# Nanobody design against a GntR family transcriptional regulator

The nanobody covers a patch where two helical stretches of the target, far apart in sequence, lie together with their adjoining loops. This surface mixes charged side chains, small nonpolar ones and exposed backbone. The target is a GntR family transcriptional regulator from Actinomycetes, and the sequence used may be just one domain of it. All structures and binding changes here come from computer prediction, and none is measured in the lab.

Target sequence: MREALQRLQTDGWVDLRPAQGAFVHTPTEEEADQLLAVRSVLETYSAKLAAEHATASDVKMLRKLQKAGEEALVTANVERLVKANADLHAAVAAIGRNKVLSEMIGLVDRRVRWYYTPIARPRSRDSWNEHAELVTAIADGDVERAGEVMHRHAEQTRQTYHDRKTTEGSTQSD

Starting nanobody (VHH): DVQLVESGGGLVQPGGSLRLSCAASESIGDFNPLAWYRQGPGEQRELVAVINAEGKPRYADSVKGRFTISRDNAKNMVYLLMSNLRPEDTAVYYCNRRNREPWGQGTQVTVSS

Structure prediction before any mutation:
């Protein structure tokens, strides 16, 4: 078991209650914002590395993951959307060939699923349009564009999360 | 290292056409993007066109509609068809795996009235 996962328990990501077992920690708004901000930084760098290192085979994989996400969008199945999103981001990180970065993104991703689930449907079309733009930038080897697209993507997700209290089902398009 | 050798440059009048070729020393099928760059006297090398592994081209605004990039993976060739050439297109043209060492010798294109 990874040492970092054990520290997540100590850092308050999982609540232990005697005789009742472990409960998933519900993040505060501040914790969610801080996590999403860190995600933005890590994923932006991840996208730039992916554009630098992607092979033809990597591009084919990303296109397949993009299609899976678009199929999940048609069904409007939240669980499939959440999984497809996680799979795409993990693949981008893996292409970047920085194992430490991939591990850090993995730690953050477990918490991101909580925040993404309630906005998966509102964000869904815009998010997958942004993913398509990202995959194209990576396919073209356009390092700066890939970073710009991923940054915008992460910030739009962060903004939608903050807006969820006032407008359920709202999606933002850019 | 993969050797990319440019050819097909020359002297041409404004409005004319040239086809540049880039021969690779090994298979390009595994390469993701391949690109043409150009460098004028005293200028920095600039991206002109890119074609990704899926065969989709992208162009600098200055050459859109006038230049066509293509790749033939079976022949290990990349091409740049240049039409409606202008004096400002005068440069040494390079084929590359998108800004990666080593660079080839390039091929000179001169557009002169």
């Amino acid at each position: 078991m990874r040492e970092a996962l054990q520290r997540l328990q100590t850092d308050g990501w999982v609540d232990l209650r005697p005789a009742q077992g472990a409960f998933v920690h519900t993040p505060t708004e501040e914790e969610a914002d801080q996590l999403l901000a860190v995600r933005s930084v890590l994923e932006t760098y991840s996208a730039k590395l992916a554009a630098e290192h992607a092979t033809a085979s990597d591009v084919k994989m990303l296109r397949k993951l993009q299609k899976a996400g678009e199929e999940a969008l048609v069904t409007a199945n939240v669980e499939r959307l959440v999984k497809a999103n996680a799979d795409l981001h993990a693949a981008v990180a893996a292409i970047g060939r920085n194992k430490v970065l991939s591990e850090m993104i993995g730690l953050v991703d477990r918490r991101v699923r909580w925040y993404y689930t309630p906005i998966a449907r509102p964000r869904s079309r815009d998010s997958w349009n942004e993913h398509a733009e990202l995959v194209t930038a990576i396919a073209d080897g356009d390092v700066e564009r890939a970073g710009e697209v991923m940054h915008r993507h992460a910030e739009q997700t962060r903004q939608t999360y903050h807006d969820r209290k006032t407008t359920e089902g709202s999606t933002q398009s850019d | 290292d993969v050797q990319l050798v440019e050819s097909g440059g020359g002297l041409v009048q404004p409005g004319g056409s040239l086809r540049l070729s880039c021969a690779a020393s090994e298979s390009i099928g595994d390469f993701n993007p391949l690109a043409w760059y150009r460098q004028g006297p005293g200028e920095q090398r600039e991206l002109v066109a890119v074609i990704n592994a899926e065969g989709k081209p992208r162009y600098a605004d200055s050459v859109k509609g006038r230049f066509t990039i293509s790749r033939d993976n079976a022949k290990n060739m990349v091409y740049l068809l240049m039409s409606n050439l202008r004096p400002e297109d005068t440069a040494v043209y390079y084929c590359n795996r998108r800004n990666r060492e080593p660079w080839g010798q390039g091929t000179q294109v001169t557009v002169s009235s």

Residues are numbered sequentially along each chain, with no antibody numbering scheme. On the target, one side of the patch runs from Glu52 to Arg63 and the other from Thr136 to Val143.

In the starting model, the binder's CDR1 residue Asn32 bridges the two sides, resting on target Thr55 and hydrogen bonding to the backbone of Ile138 and Ala139. CDR2 reaches the target's Ala56, Val59, Arg63, Ala139 and Asp140, while CDR3 meets its Glu52, Asp140 and Gly141. Each mutant is made from, and compared with, the best design so far. Replacements always refer to the binder.

1. Glu54→Val + Arg100→Lys is predicted to diminish binding sharply. In CDR2, Glu54 lies against target Val59 and forms a salt bridge with Arg63, while Arg100 in CDR3 hydrogen bonds to the backbone of target Glu52. Valine is short and uncharged, and lysine keeps the positive charge but lacks arginine's broad hydrogen-bonding group. The mutant cannot be placed reliably on the target, and either replacement could be responsible.

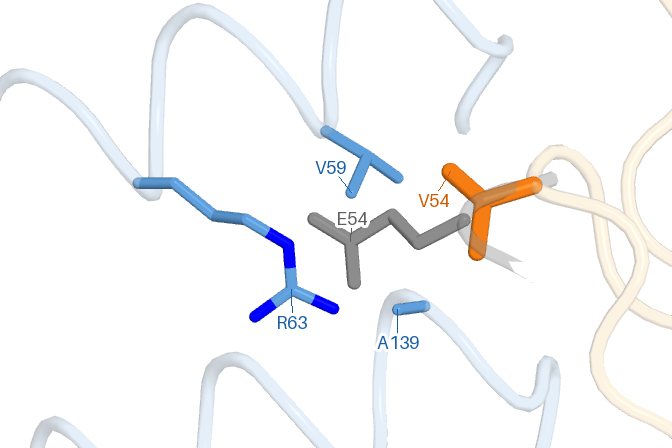
Glu54→Val beside Val59, Arg63 and Ala139, with the old side chain gray, the new one orange and the target's residues blue. These views use one predicted model apiece and draw its polar contacts as dashes; the description keeps to bonds found in a majority of the models.

2. With Asp30→Arg, predicted affinity decreases. The CDR1 aspartate only grazes target Thr55 and Ala56, and the arginine just brushes His53. The larger changes are elsewhere: binder Pro33 settles against target Gly141, but Asn32 loses its contact with Thr55 and Ala53 its contact with Ala56. The long, oppositely charged side chain seems to shift the binder without finding a good partner of its own.

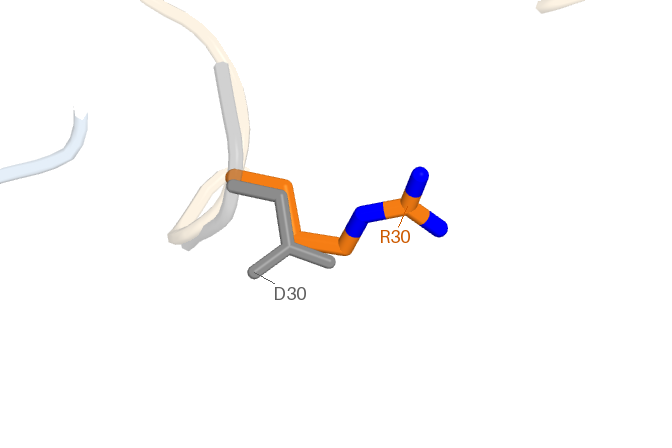
Asp30→Arg, with the old binder laid onto the new pose and no target residue close enough to be drawn.

3. Asn52→Glu makes the modelled interface deteriorate severely. This CDR2 asparagine sits against target Ala139 and hydrogen bonds to Asp140. Glutamate is longer, has no side-chain hydrogen to donate and brings a negative charge toward that aspartate. These differences plausibly explain why the model finds no convincing placement.

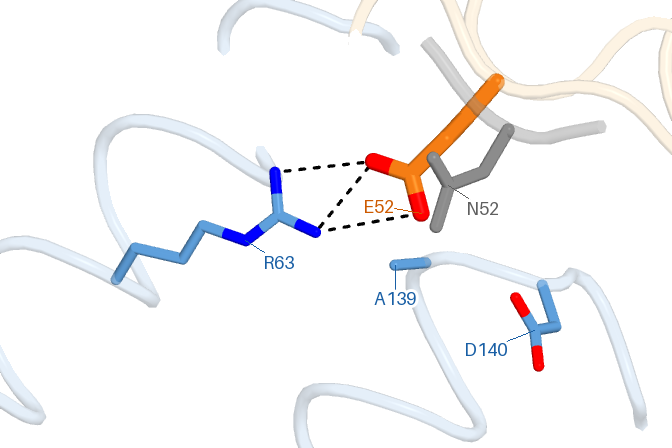
Asn52→Glu with target Arg63, Ala139 and Asp140.

4. Asn52→Phe + Arg100→Asn is predicted to be very harmful. Phenylalanine cannot make the hydrogen bond from position 52 to target Asp140, and asparagine at 100 may be too short to reach the backbone of target Glu52. The binding mode becomes uncertain and the two effects cannot be separated, though both results at 52 fit a preference for a compact hydrogen-bond donor.

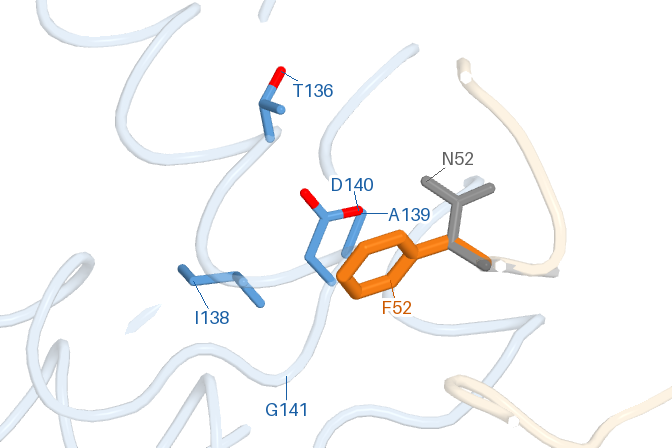
Asn52→Phe near target Thr136 and Ile138 to Gly141, with the mutant laid onto the earlier design's pose.

5. For Pro33→Ala + Glu54→Asp + Arg100→His, predicted binding is reduced. Pro33 in CDR1 makes only glancing contact with target Asp140 and Gly141. Aspartate keeps the charge at 54 but has less reach toward target Arg63, and histidine is likewise shorter than the arginine that bonds to the backbone of Glu52. With no dependable model of the complex, the loss cannot be assigned to any one replacement.

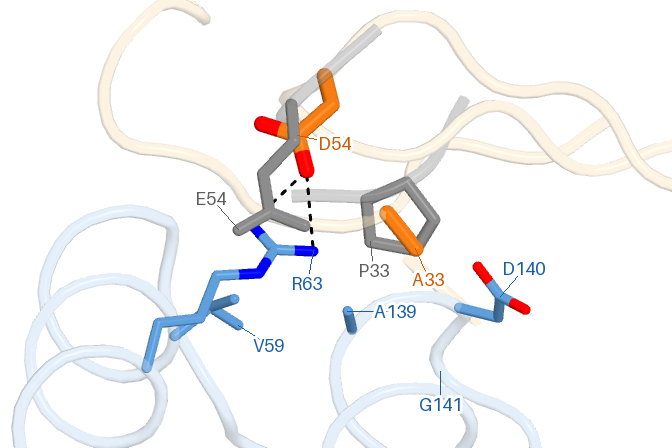
Glu54→Asp and Pro33→Ala with target Val59, Arg63, Ala139, Asp140 and Gly141.

6. Predicted affinity decreases steeply with Glu54→Ser + Arg98→Gln + Arg100→Tyr. Serine gives up the salt bridge to target Arg63. In CDR3, Arg98 touches target Gly141 and hydrogen bonds to the backbone of Asp140, and Arg100 bonds to the backbone of Glu52. Replacing both arginines also removes positive charge from an acidic neighborhood. The binder's position is left unresolved, perhaps because so many contacts are disturbed at once.

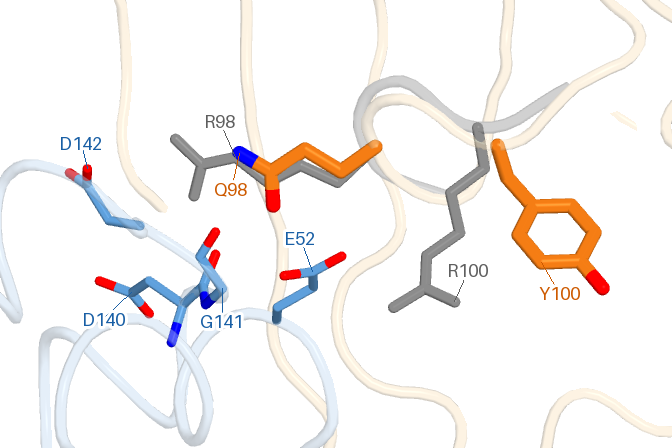
Arg98→Gln and Arg100→Tyr near target Glu52, Asp140, Gly141 and Asp142, with the mutant laid onto the earlier design's pose.

7. Phe31→Tyr + Arg58→Glu greatly reduces predicted binding. Phe31 in CDR1 only skims target Ala56, whereas Arg58 in CDR2 forms a salt bridge with Asp140. Turning that attraction into a repulsion is the likelier cause, but the mutant yields no trustworthy complex and the tyrosine is not tested separately.

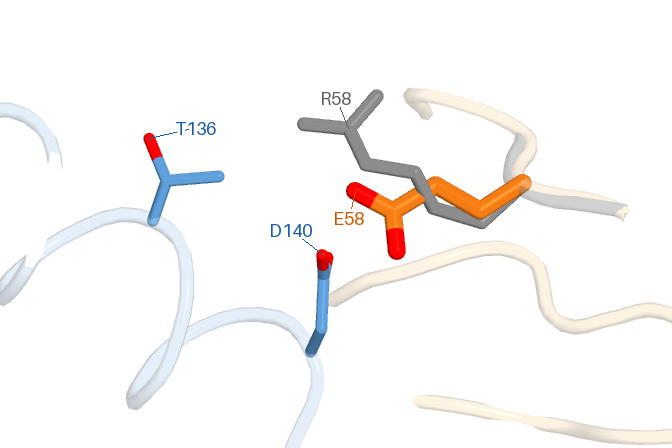
Arg58→Glu near target Thr136 and Asp140, with the mutant laid onto the earlier design's pose.

8. Pro33→Ala on its own is predicted to be helpful. Where proline only brushes target Asp140 and Gly141, alanine rests against Asp140. Removing the ring frees the backbone, which may let CDR1 settle more closely. The loss in mutant 5 therefore probably comes from its other replacements. Ala33 is carried forward in the best design so far.

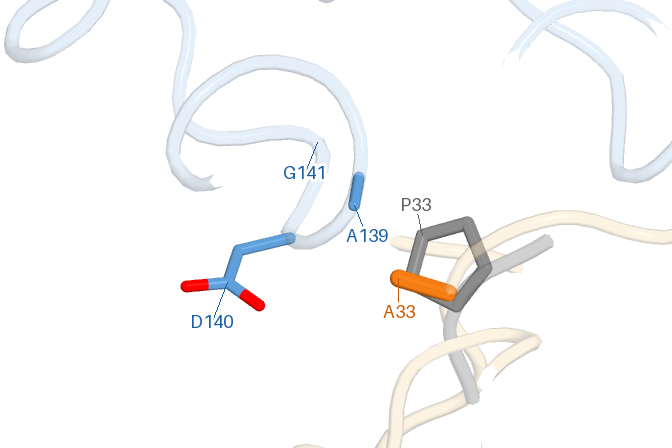
Pro33→Ala with target Ala139, Asp140 and Gly141.

9. Arg58→Phe is predicted to diminish binding drastically. In the best design so far, Arg58 both leans on target Asp140 and pairs with its charge. An aromatic ring offers bulk but no charge or hydrogen bonds, and the model no longer settles on a pose. Since this replacement comes alone, it suggests that losing the arginine is costly even without a charge reversal.

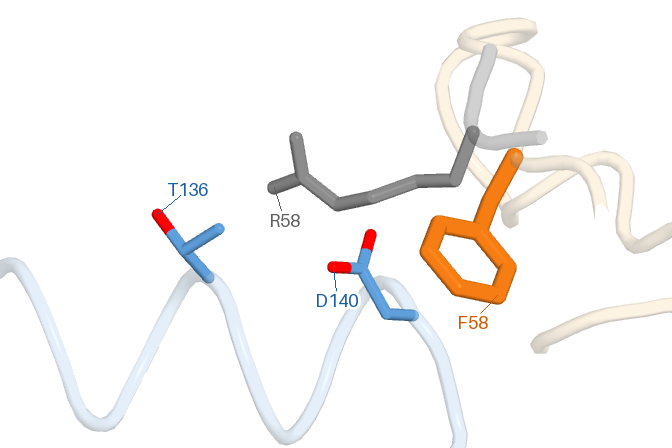
Arg58→Phe with target Thr136 and Asp140.

10. With Gly29→Ser + Ala33→Leu, the modelled interface improves. Serine in CDR1 grazes target Ala56 just as glycine does, and leucine trades alanine's contact with Asp140 for light touches along Ala139 to Gly141. The neighbors rearrange: binder Lys56 now lies against Asp140 and forms a salt bridge with it, while Arg58 loses its own. Asn52 gains a hydrogen bond to the backbone of Ala139, and Asn32 gives up its bond to Ile138 and its close fit against Ala139. The gain may come from this rearrangement, and neither replacement can be credited alone. Both are carried forward.

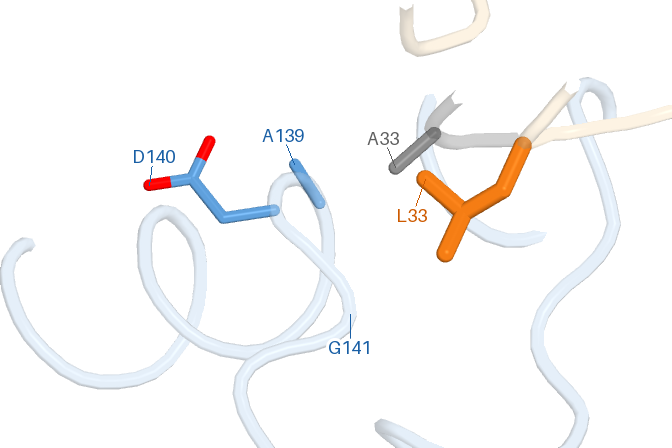
Ala33→Leu with target Ala139, Asp140 and Gly141.

11. Asp30→Phe + Leu33→Ile + Lys56→Gly lowers predicted affinity by a wide margin. In the best design so far, Asp30 hydrogen bonds to the side chain and backbone of target Ser57, and its own backbone bonds to that of Ala56. Phenylalanine keeps the link to Ala56 and lies against Thr55, but loses the bonds to Ser57. Gly56 makes no lasting contact, so the salt bridge to Asp140 disappears too. Ile33 fits against target Asp140 and Gly141, and binder Asn32 reaches Val59, but this added contact apparently cannot make up for the lost polar bonds.

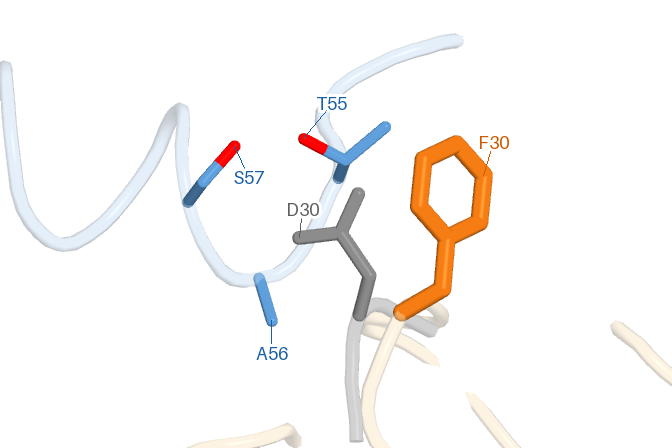
Asp30→Phe with target Thr55, Ala56 and Ser57.

12. Leu33→Ala + Glu54→Trp + Arg98→Ile is predicted to boost binding. Tryptophan gives up the salt bridge to target Arg63 and spreads across Val59, Lys60 and Arg63, whose long side chains offer nonpolar surface beneath their charged tips. Ile98 swaps the arginine's hydrogen bond, by now to the backbone of target Gly141, for contact with Glu52. Ala33 only skims Gly141. Elsewhere, binder Asn32 regains its bond to the backbone of Ile138, Arg58 engages Gly141 and Asp142, and Asn52 loses its bond to Asp140. The broad tryptophan contact is a plausible contributor, though it is not tested alone. All three replacements are carried forward.

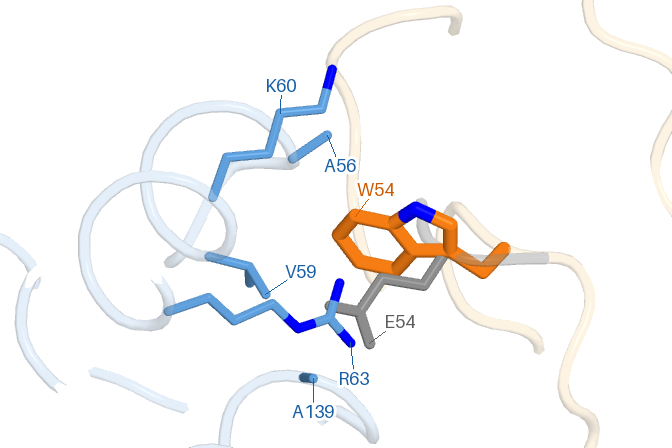
Glu54→Trp with target Ala56, Val59, Lys60, Arg63 and Ala139.

13. After Arg58→Gln, predicted binding is reduced. Arg58 now hydrogen bonds to the backbone of target Asp140 and Gly141 and lies against Asp142, forming a salt bridge with it. Glutamine merely rests against Asp140. Polarity alone seems insufficient here without arginine's reach and positive charge.

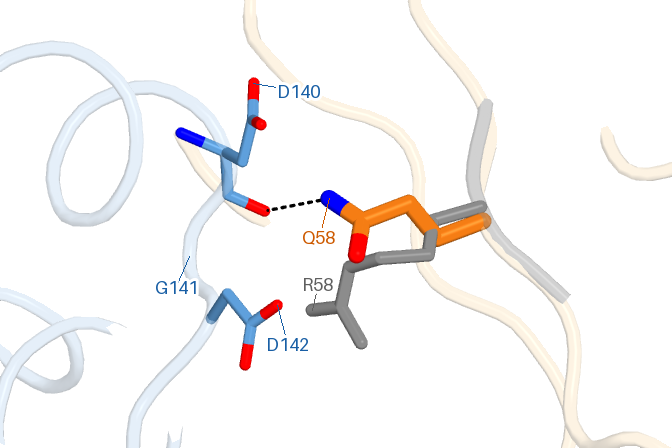
Arg58→Gln with target Asp140, Gly141 and Asp142.

14. The modelled interface deteriorates markedly with Asn32→His + Ala53→Ser. Asn32 fits against target Thr55 while bonding to the backbone of Ile138 and Ala139, an arrangement that a bulkier ring may not reproduce. Ala53 in CDR2 has only a marginal contact with target Ala56. The histidine is thus the stronger suspect, although no reliable pose emerges and the serine could contribute.

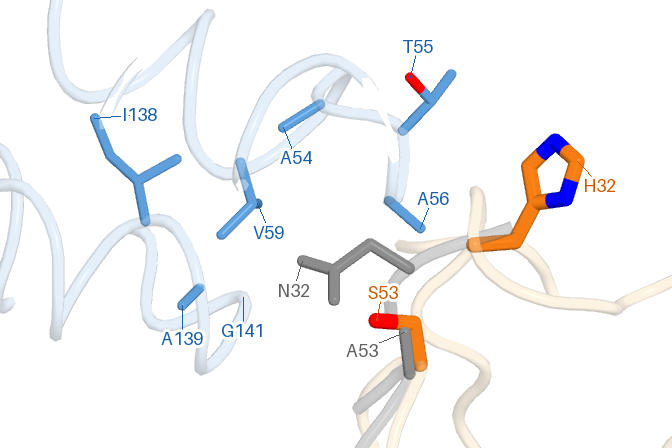
Asn32→His and Ala53→Ser near target Thr55, Ala56, Val59, Ile138 and Ala139, with the mutant laid onto the earlier design's pose.

15. Arg58→Pro is predicted to be highly harmful. Proline cannot supply the hydrogen bonds to the backbone of target Asp140 and Gly141 or the salt bridge to Asp142, and it may also distort the binder's backbone. The model cannot place this mutant with any certainty. Like every other residue tried at 58, proline lacks a positive charge.

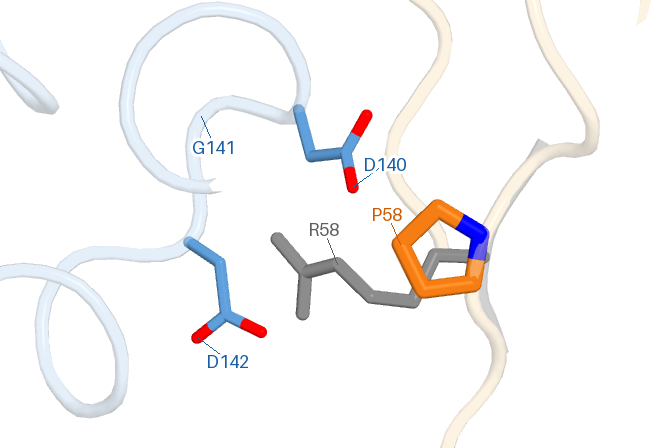
Arg58→Pro near target Asp140, Gly141 and Asp142, with the mutant laid onto the earlier design's pose.

The overall best is mutant 12, which differs from the start by Gly29→Ser + Pro33→Ala + Glu54→Trp + Arg98→Ile. Its predicted binding is greatly improved over the starting nanobody, and its interface is modelled with confidence.

Final nanobody: DVQLVESGGGLVQPGGSLRLSCAASESISDFNALAWYRQGPGEQRELVAVINAWGKPRYADSVKGRFTISRDNAKNMVYLLMSNLRPEDTAVYYCNRINREPWGQGTQVTVSS

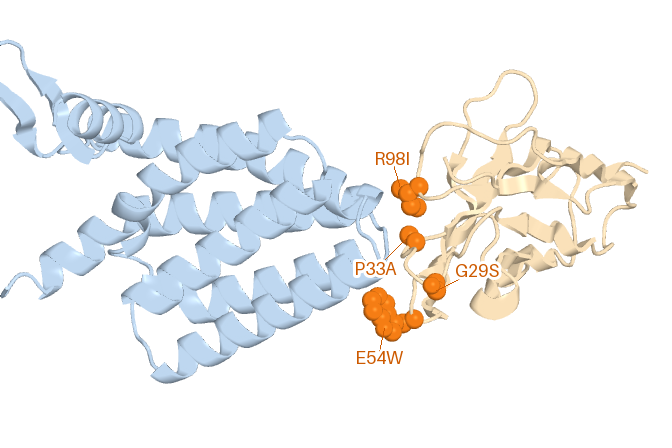
The whole final complex, with the target pale blue, the binder pale orange and the side chains that differ from the start as orange spheres.

For this target, the predictions favor positive charge facing the acidic Asp140 and Asp142, supplied by the binder's Lys56 and Arg58. They also favor compact polar side chains: Asn32 for the backbone of target Ile138 and Ala139, Asn52 for the backbone of Ala139, and Asp30 for Ser57. Arg100 bonds to the backbone of target Glu52 and His53 and appears worth keeping, although it is only ever replaced alongside other residues.

Nonpolar contact completes the preferred interface, with a broad aromatic ring at binder position 54 covering target Val59, Lys60 and Arg63, and isoleucine at 98 against Glu52. The evidence for both comes from a combined mutant. At 33, alanine is favored over proline. The predictions argue against acidic residues near target Asp140, against losing the arginine at 58 and, more tentatively, against bulky side chains at binder positions 30, 32 and 52.